Side-chain changes in a nanobody modeled against ACPL_6756

The target is ACPL_6756, a UPF0310 protein from Actinomycetota. The binding site spans strand and loop residues flanked by helices, mixing acidic side chains with nonpolar surface. All structures and binding effects described here are computed estimates that have not been tested by experiment.

Target sequence: MKHWLGVVCRDHVRRGVERGIAQLGHGKRAGLARLAAGDGFVYYSPRTSLRDGAPLRAFTALGVVADGEIWQADEGDFQPWRRRIDYLPEVSETPIASLALAFTAQPGWGMQLRRGLVQLSEADFGRIRAAMLAVG

Starting nanobody (VHH, 118 residues): QVQLVESGGGLVRPGGSLRLSCAASGSSIRNYALGWYRQAPGKQRELVARISKSGKTSYADSVKGRFTISRDNAKNAVYLQMNSLKPEDTAVYYCNAIRWTPEFVKYWGQGTQVTVSS

Predicted structure:
């Protein structure tokens, strides 16, 4: 089982959670093709929205990659690739700065986030998961 | 182990209503998130509605304002009230139950057919 961090603004994360899907890299296939059923998945949101958003820098959704194949949707002039995710309906949005992750201790970790999809260690994913599941 | 059985599907005219039920057995659904998905022929299965263990709900845009998910932990059941039905709502509807702790588990029902047709 692998563990993945996707980088998407919170508004798009919320739409994806409502639909039970992930979409990465402006709808490209390559990132989604790396995911496998049963993999852990977390969204990180640098901002609340793409253009008019405020800084957020928090983990905003948590799920497991569902069974089934990736597919290409047709929304008229936009044909994004999508993958199904079993998201938790409720999570505590968790600021990345509130966690001591091995990932954020590495030089240049912020540059890796610009790739839009990063593989996490089991230990770092577990720390993120535990914090996000701490809903009372 | 949870077993899920859907019921309440059928044929209905556009504008009509149906209430789907999903009965769970084997274990309590109290600690599960519950949801309804649907799949039309030739299409991907899509999430329709979800209700958390605390009762928070969410809906797909295509059904907001028309569908209502609810749960009854005492009866070990989840429901989908479907109003103002449209031909594009025609699909097999599946309930599911997901729990994250102590480990991730997911259960599906076998589905119930909903057909919206003149």
């Amino acid at each position: 089982m692998k563990h993945w961090l996707g980088v998407v603004c919170r508004d798009h994360v919320r739409r994806g959670v409502e639909r039970g899907i992930a979409q990465l890299g402006h709808g490209k296939r390559a990132g989604l093709a790396r995911l496998a059923a049963g993999d852990g998945f977390v969204y990180y949101s640098p901002r609340t929205s793409l253009r008019d958003g405020a800084p957020l820098r928090a983990f905003t959704a948590l799920g497991v990659v569902a069974d089934g194949e990736i597919w290409q949707a047709d929304e008229g002039d936009f044909q994004p690739w999508r993958r199904r995710i079993d998201y938790l309906p409720e999570v505590s949005e968790t600021p990345i700065a509130s966690l001591a992750l091995a990932f954020t201790a590495q030089p240049g970790w912020g540059m890796q986030l610009r790739r839009g999809l990063v593989q996490l260690s089991e230990a770092d994913f577990g720390r993120i998961r535990a914090a996000m599941l701490a809903v009372g | 182990q949870v077993q899920l059985v859907e019921s309440g599907g059928g044929l209905v005219r556009p504008g009509g209503s149906l209430r789907l039920s999903c009965a769970a057995s084997g274990s309590s659904i109290r600690n599960y998130a519950l949801g309804w998905y649907r799949q039309a022929p030739g299409k991907q299965r899509e999430l329709v509605a979800r209700i958390s263990k605390s009762g928070k709900t969410s809906y797909a845009d295509s059904v907001k304002g028309r569908f209502t998910i609810s749960r009854d932990n005492a009866k070990n059941a989840v429901y989908l009230q479907m109003n103002s039905l449209k031909p594009e709502d025609t699909a097999v509807y599946y309930c599911n139950a997901i729990r994250w702790t102590p480990e991730f588990v997911k259960y599906w029902g076998q589905g119930t057919q909903v057909t919206v047709s003149s």

Numbering is sequential along each chain and follows no antibody scheme. In the starting model, the binder's CDR3 lies over target residues L62 to V64, D86 and L88, and its CDR2 faces the loop residues P89 and E90. Its framework reaches the target's E18, R19, W71 and R84. Every change is made in the binder, and each design is built from and compared with the parent, the best design up to that point.

Design 1. Y59->P replaces a CDR2 tyrosine that only grazes the target's E18. The change is predicted to be damaging. Proline makes no lasting contact with the target. Because so little contact is lost, the cost may lie within the binder, where proline restricts the backbone and removes an amide hydrogen.

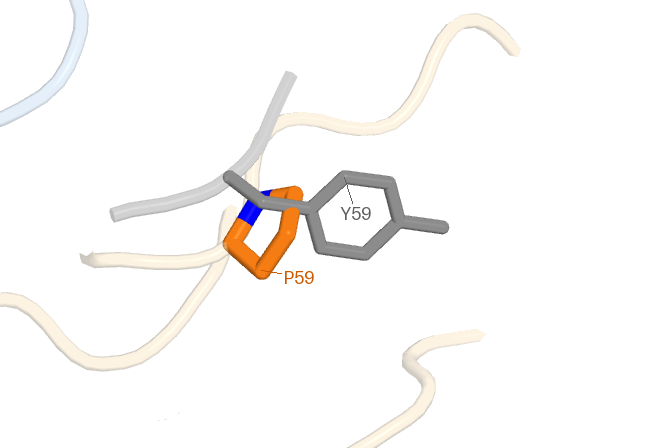
Y59->P, with the old side chain in gray and the new one in orange; target residues, blue in the close-ups, are too distant to be drawn here. In every panel, a dashed line is a polar contact in that particular model; the text counts only contacts that most of the models share.

Design 2. K56->T shortens a CDR2 lysine that rests against the target's E90. The models predict a damaging effect. Threonine keeps this contact and adds a hydrogen bond to E90, so the contacts do not explain the result. Removing a positive charge beside the glutamate may contribute.

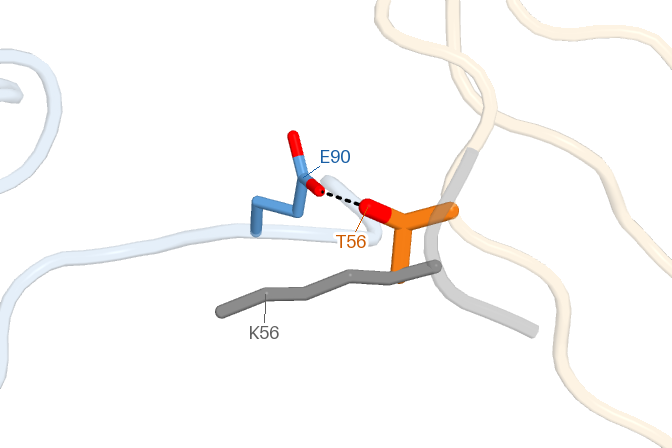
K56->T beside target residue E90.

Design 3. F104->A removes the CDR3 ring that lies against the target's V64 and D86. This is predicted to be severely damaging, and the binder can no longer be placed reliably on the target. A methyl group probably cannot cover the strand surface that the ring occupies.

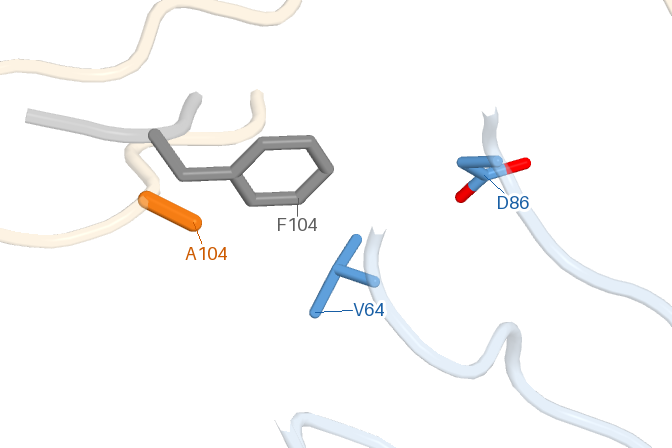
F104->A with target residues V64 and D86.

Design 4. W100->F + P102->E + K106->R alters CDR3. W100 covers the target's L62, G63, V64 and L88 and has a backbone hydrogen bond with R129. P102 has no persistent contact, while K106 lies against the target's D86 and forms a salt bridge with it. Severe damage is predicted, with no dependable model of the complex. A smaller ring, a new negative charge and a bulkier cation arrive together, so their effects cannot be separated.

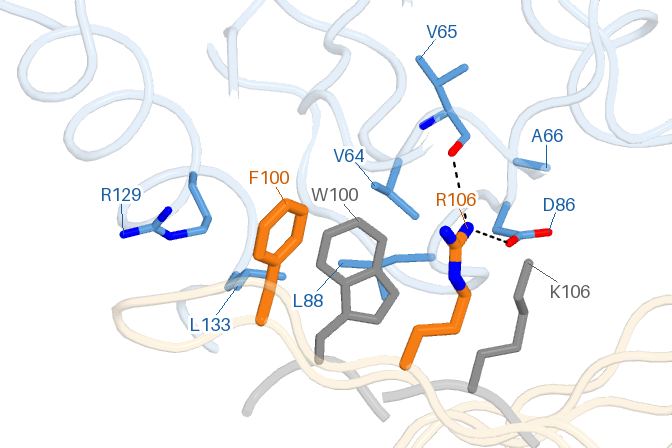
W100->F and K106->R among target residues including V64, D86, L88 and R129.

Design 5. R50->Q + S52->Y + S54->V changes CDR2. R50 touches the target's P89, S52 touches P89 and E90, and both serines hydrogen-bond to E90. The set is predicted to be damaging. Y52 contacts only P89, while Q50 and V54 have no stable partners. The binder's A33, Q44 and R45 also lose their respective contacts with P89, W71 and R84. Losing the serine bonds to the carboxylate is a plausible cause.

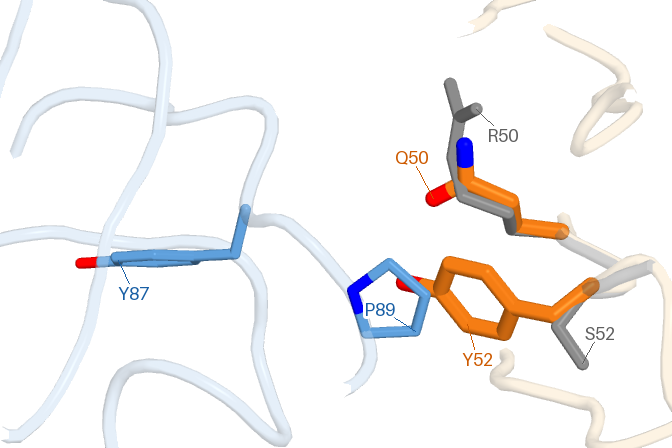
S52->Y and R50->Q near target residues Y87 and P89, with the old binder superimposed on the new pose.

Design 6. A33->V + I98->V + F104->V places valine at a CDR1 position touching the target's P89 and at CDR3 positions touching D86 (I98) and both V64 and D86 (F104). The predicted effect is severely damaging, and the binding arrangement becomes uncertain. Loss of the ring at 104 could suffice, given design 3, although the other changes may contribute.

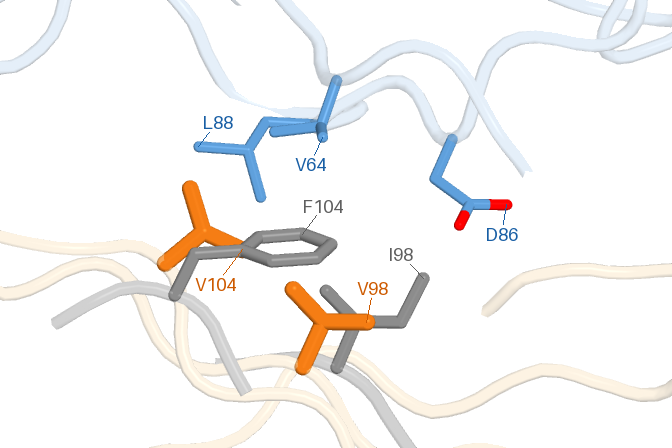
F104->V and I98->V with target residues V64, D86 and L88.

Design 7. R50->L + S52->Y + W100->F replaces the binder's arginine against the target's P89, its serine bonded to E90, and its tryptophan over L62 to V64 and L88. Together these are predicted to be highly damaging. No trustworthy complex emerges, perhaps because the CDR2 and CDR3 contacts are disturbed at once.

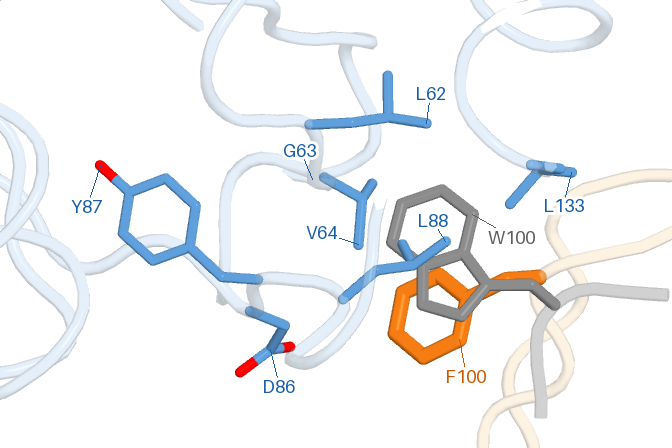
W100->F among target residues including L62, V64, Y87 and L88.

Design 8. Y59->H + W100->M + F104->V changes the tyrosine at the fringe of the target's E18 and both CDR3 aromatics that meet its V64. The prediction is one of severe damage, with the binder's position left unresolved. Flexible methionine and short valine probably replace the flat ring surfaces poorly, though neither is tested alone.

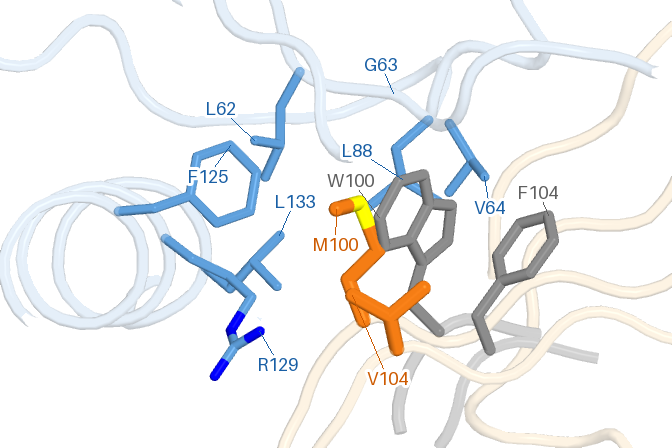
W100->M and F104->V near target residues including L62, V64, L88 and F125.

Design 9. S52->P + S54->K + Y59->N replaces the serines that hydrogen-bond to the target's E90 and the tyrosine that brushes E18. This combination is predicted to be severely damaging. P52 and N59 hold no lasting contacts, and K54 only skims E90. The binder's K106 also stops resting against the target's D86. A nearby positive charge apparently does not make up for well-placed hydrogen bonds, and proline may also distort CDR2.

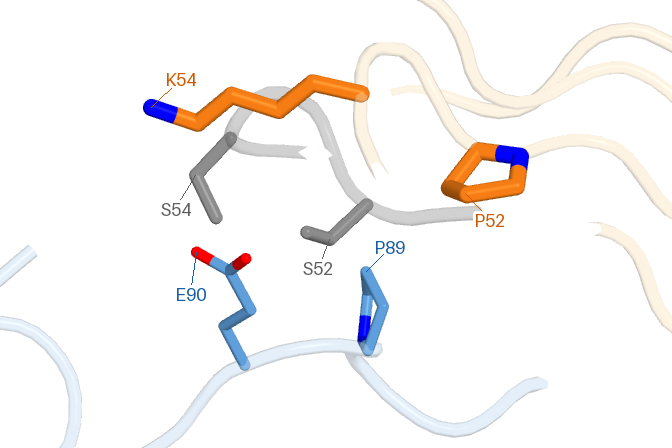
S52->P and S54->K beside target residues P89 and E90.

Design 10. S52->Y alone enlarges the serine that touches the target's P89 and hydrogen-bonds to E90. It is predicted to be damaging. Tyrosine retains only the P89 contact, and the binder moves on the target. Its Q44 gains a hydrogen bond to the E69 backbone and its K106 a salt bridge to D67, but A33 and R50 leave the target's P89 and L47 leaves R19. The ring seems too large for the space that serine occupies.

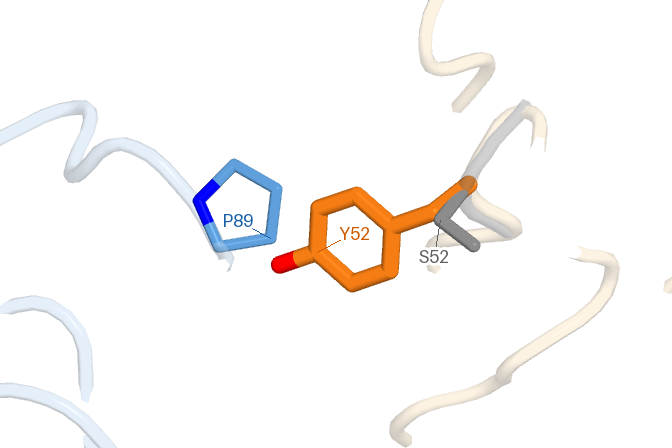
S52->Y near target residue P89, with the old binder superimposed on the new pose.

Design 11. Y59->W puts a larger ring at the CDR2 position that marginally contacts the target's E18. A damaging effect is predicted. Tryptophan engages E18 no more closely, and the binder's R50 loses contact with P89. The salt bridge from binder K64 to E18 disappears, as does the unfavorable approach of binder D61 to the same glutamate. With design 1, this suggests that position 59 acts indirectly, by supporting the surrounding binder surface.

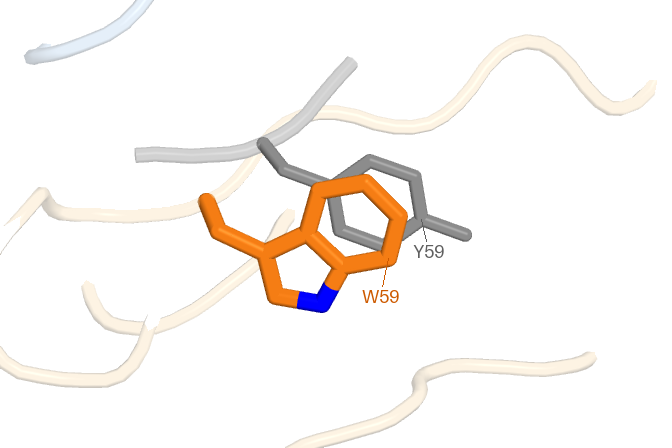
Y59->W, with no target residue near enough to be drawn.

Design 12. S52->Q + I98->V + F104->L alters the serine at the target's P89 and E90, the isoleucine against D86, and the ring against V64 and D86. The design is predicted to be severely damaging and yields no reliable complex. Glutamine may be too long for position 52 and leucine a poor substitute for a flat ring, but neither effect is isolated.

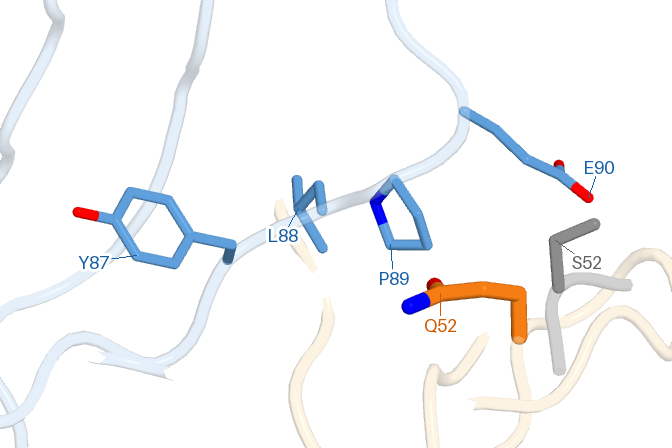
S52->Q with target residues Y87, L88, P89 and E90.

Design 13. S54->H + K56->N + W100->Y changes the serine bonded to the target's E90, the lysine resting against E90, and the tryptophan covering L62 to V64 and L88. The combination is predicted to be advantageous and becomes the parent. H54 lies against E90, and N56 both touches it and hydrogen-bonds to it. Y100 trades the L62 to V64 surface for the target's D86 to P89, hydrogen-bonds to the backbone of D86 and Y87, and keeps the backbone bond with R129. A ring bearing a hydroxyl may suit a strand with accessible backbone groups, although no single change can be credited. Design 2 shows that a new hydrogen bond from position 56 need not help by itself.

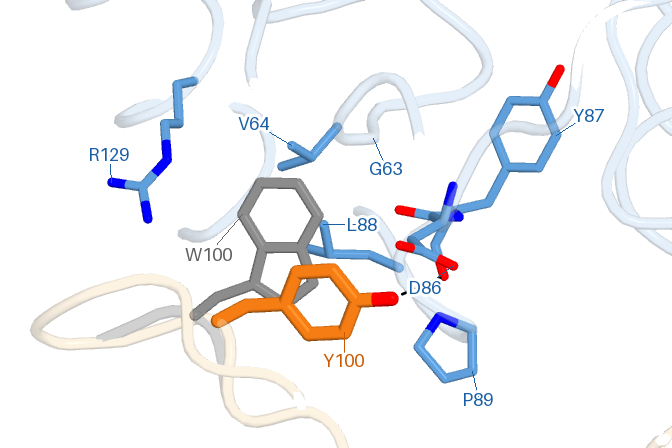
W100->Y among target residues including V64, D86, Y87, L88, P89 and R129.

Design 14. K106->R swaps the CDR3 lysine that touches the target's D86 and forms a salt bridge with it. Although the charge is conserved, the change is predicted to be severely damaging, and the models settle on no clear placement. The broad guanidinium group may not fit where lysine's compact amine does. This change could also account for design 4, though the parent differs.

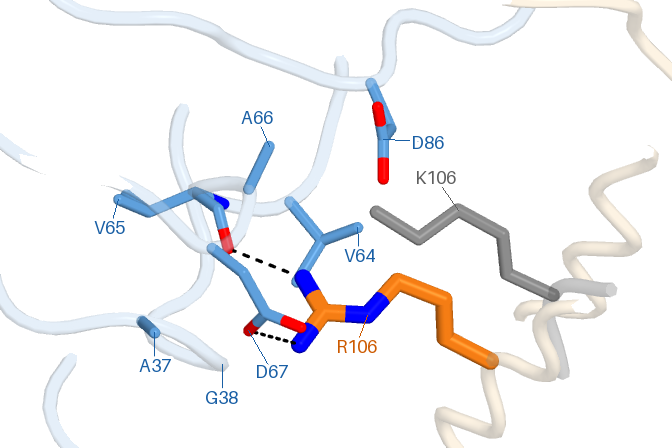
K106->R near target residues including V64, A66, D67 and D86.

Design 15. A33->F + S52->W + K106->Y installs aromatics in place of the alanine against the target's P89, the serine at P89 and E90, and the lysine paired with D86. The models predict severe damage and give no credible complex. Crowding around P89 and removal of the salt bridge are both plausible causes.

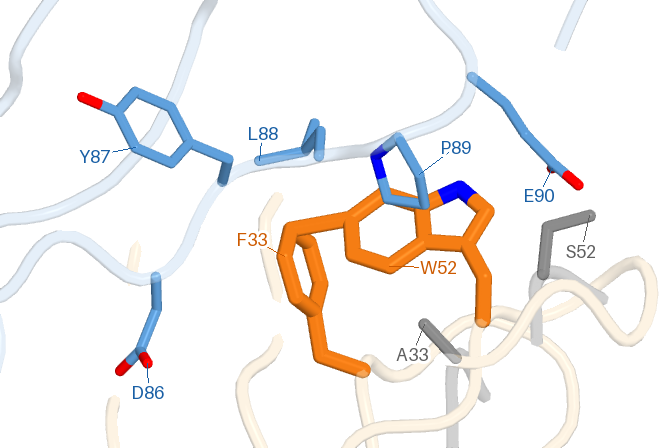
S52->W and A33->F beside the target segment from D86 to E90.

Design 16. N56->R + Y59->R + F104->W replaces the asparagine bonded to the target's E90, the tyrosine just within reach of E18, and the ring against V64 and D86. These changes are predicted to be strongly damaging, leaving the binding mode undefined. Any attraction between the arginines and the target's glutamates is apparently insufficient, and the larger ring may crowd the strands.

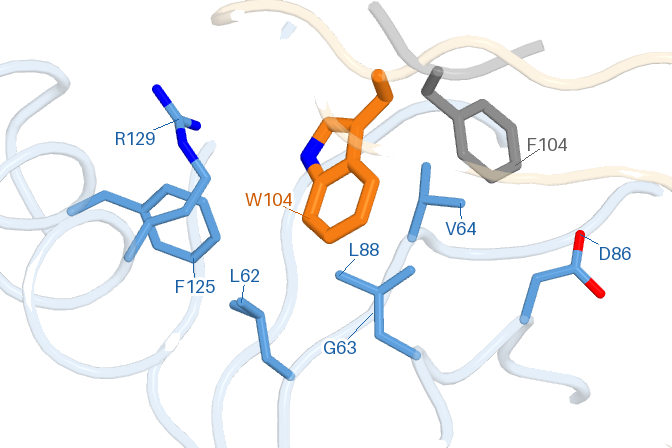
F104->W among target residues including L62, V64, D86, L88 and F125.

Design 17. F104->Y adds a hydroxyl to the ring lying against the target's V64 and D86. This change is predicted to be advantageous and is carried forward. Tyrosine preserves both contacts and adds a hydrogen bond to D86. The gain probably comes from giving the carboxylate a partner while keeping the ring shape that fits the surface.

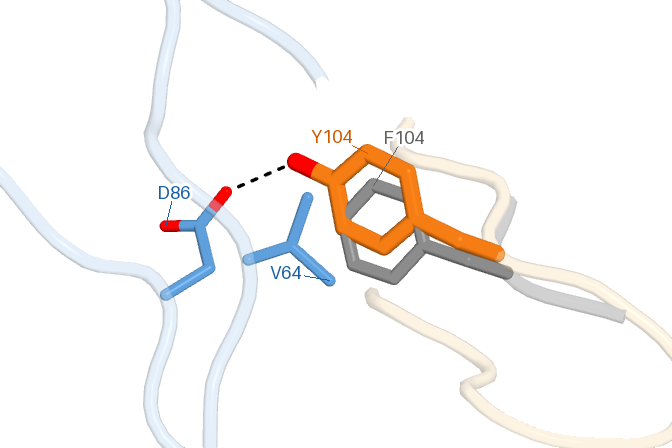
F104->Y with target residues V64 and D86.

Design 18. Y104->W replaces the tyrosine that rests against the target's V64 and D86 and hydrogen-bonds to D86. The substitution is predicted to be severely damaging, with no reliable placement of the binder. The hydroxyl is lost, but phenylalanine supports a modeled complex without one, so the size and shape of the indole are the likelier problem. The same ring may explain design 16.

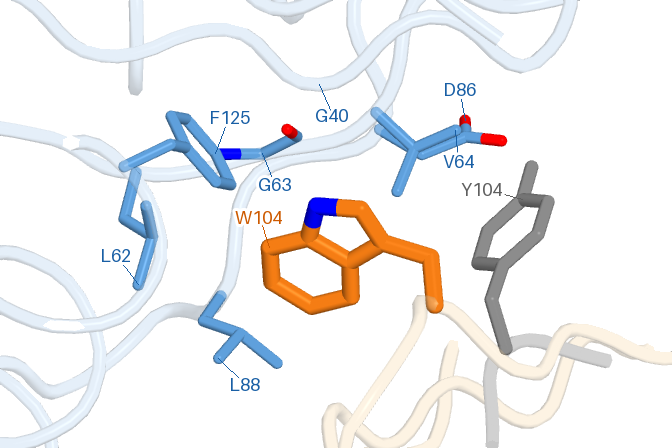
Y104->W among target residues including L62, V64, D86, L88 and F125.

Design 17 is the best overall. It carries S54->H + K56->N + W100->Y + F104->Y and is predicted to be far better than the starting nanobody, with a confidently modeled interface.

Final sequence: QVQLVESGGGLVRPGGSLRLSCAASGSSIRNYALGWYRQAPGKQRELVARISKHGNTSYADSVKGRFTISRDNAKNAVYLQMNSLKPEDTAVYYCNAIRYTPEYVKYWGQGTQVTVSS

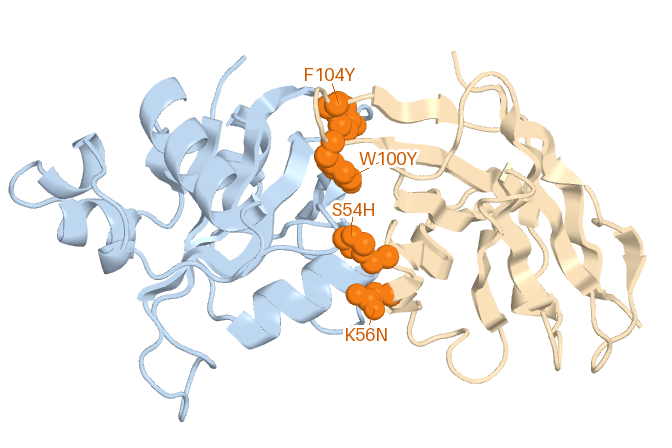
The final complex, with the target in pale blue, the binder in pale orange and the side chains that differ from the start as orange spheres.

The predictions favor a binder that combines close-fitting rings with hydrogen-bond donors along the target's D86 to E90 segment. In CDR3, tyrosine at 104 covers V64 and bonds to D86, while tyrosine at 100, introduced alongside other changes, lies along D86 to P89 and bonds to the target backbone. I98 also rests against D86. Position 106 favors lysine, which pairs with both D86 and D67 in the final model.

Around the target's E90, the models favor a small serine at binder position 52, with polar H54 and N56 beside it, all hydrogen-bonded to the glutamate in the final complex. The binder's A33 and R50 flank the target's P89, and R50 also bonds to the Y87 backbone. From the framework, Q44 and R45 engage the target's R84, Q44 meets W71, L47 touches R19, and K64 pairs with E18, although binder D61 remains close to that like charge.

The predictions argue against bulk at 52, alanine or tryptophan at 104, and arginine at 106. They also disfavor threonine at 56, and proline or tryptophan in place of Y59 despite its minimal contact. Every design with an aliphatic residue at 104 fares poorly, as does every one with phenylalanine or methionine at 100, though most of that evidence comes from combined changes.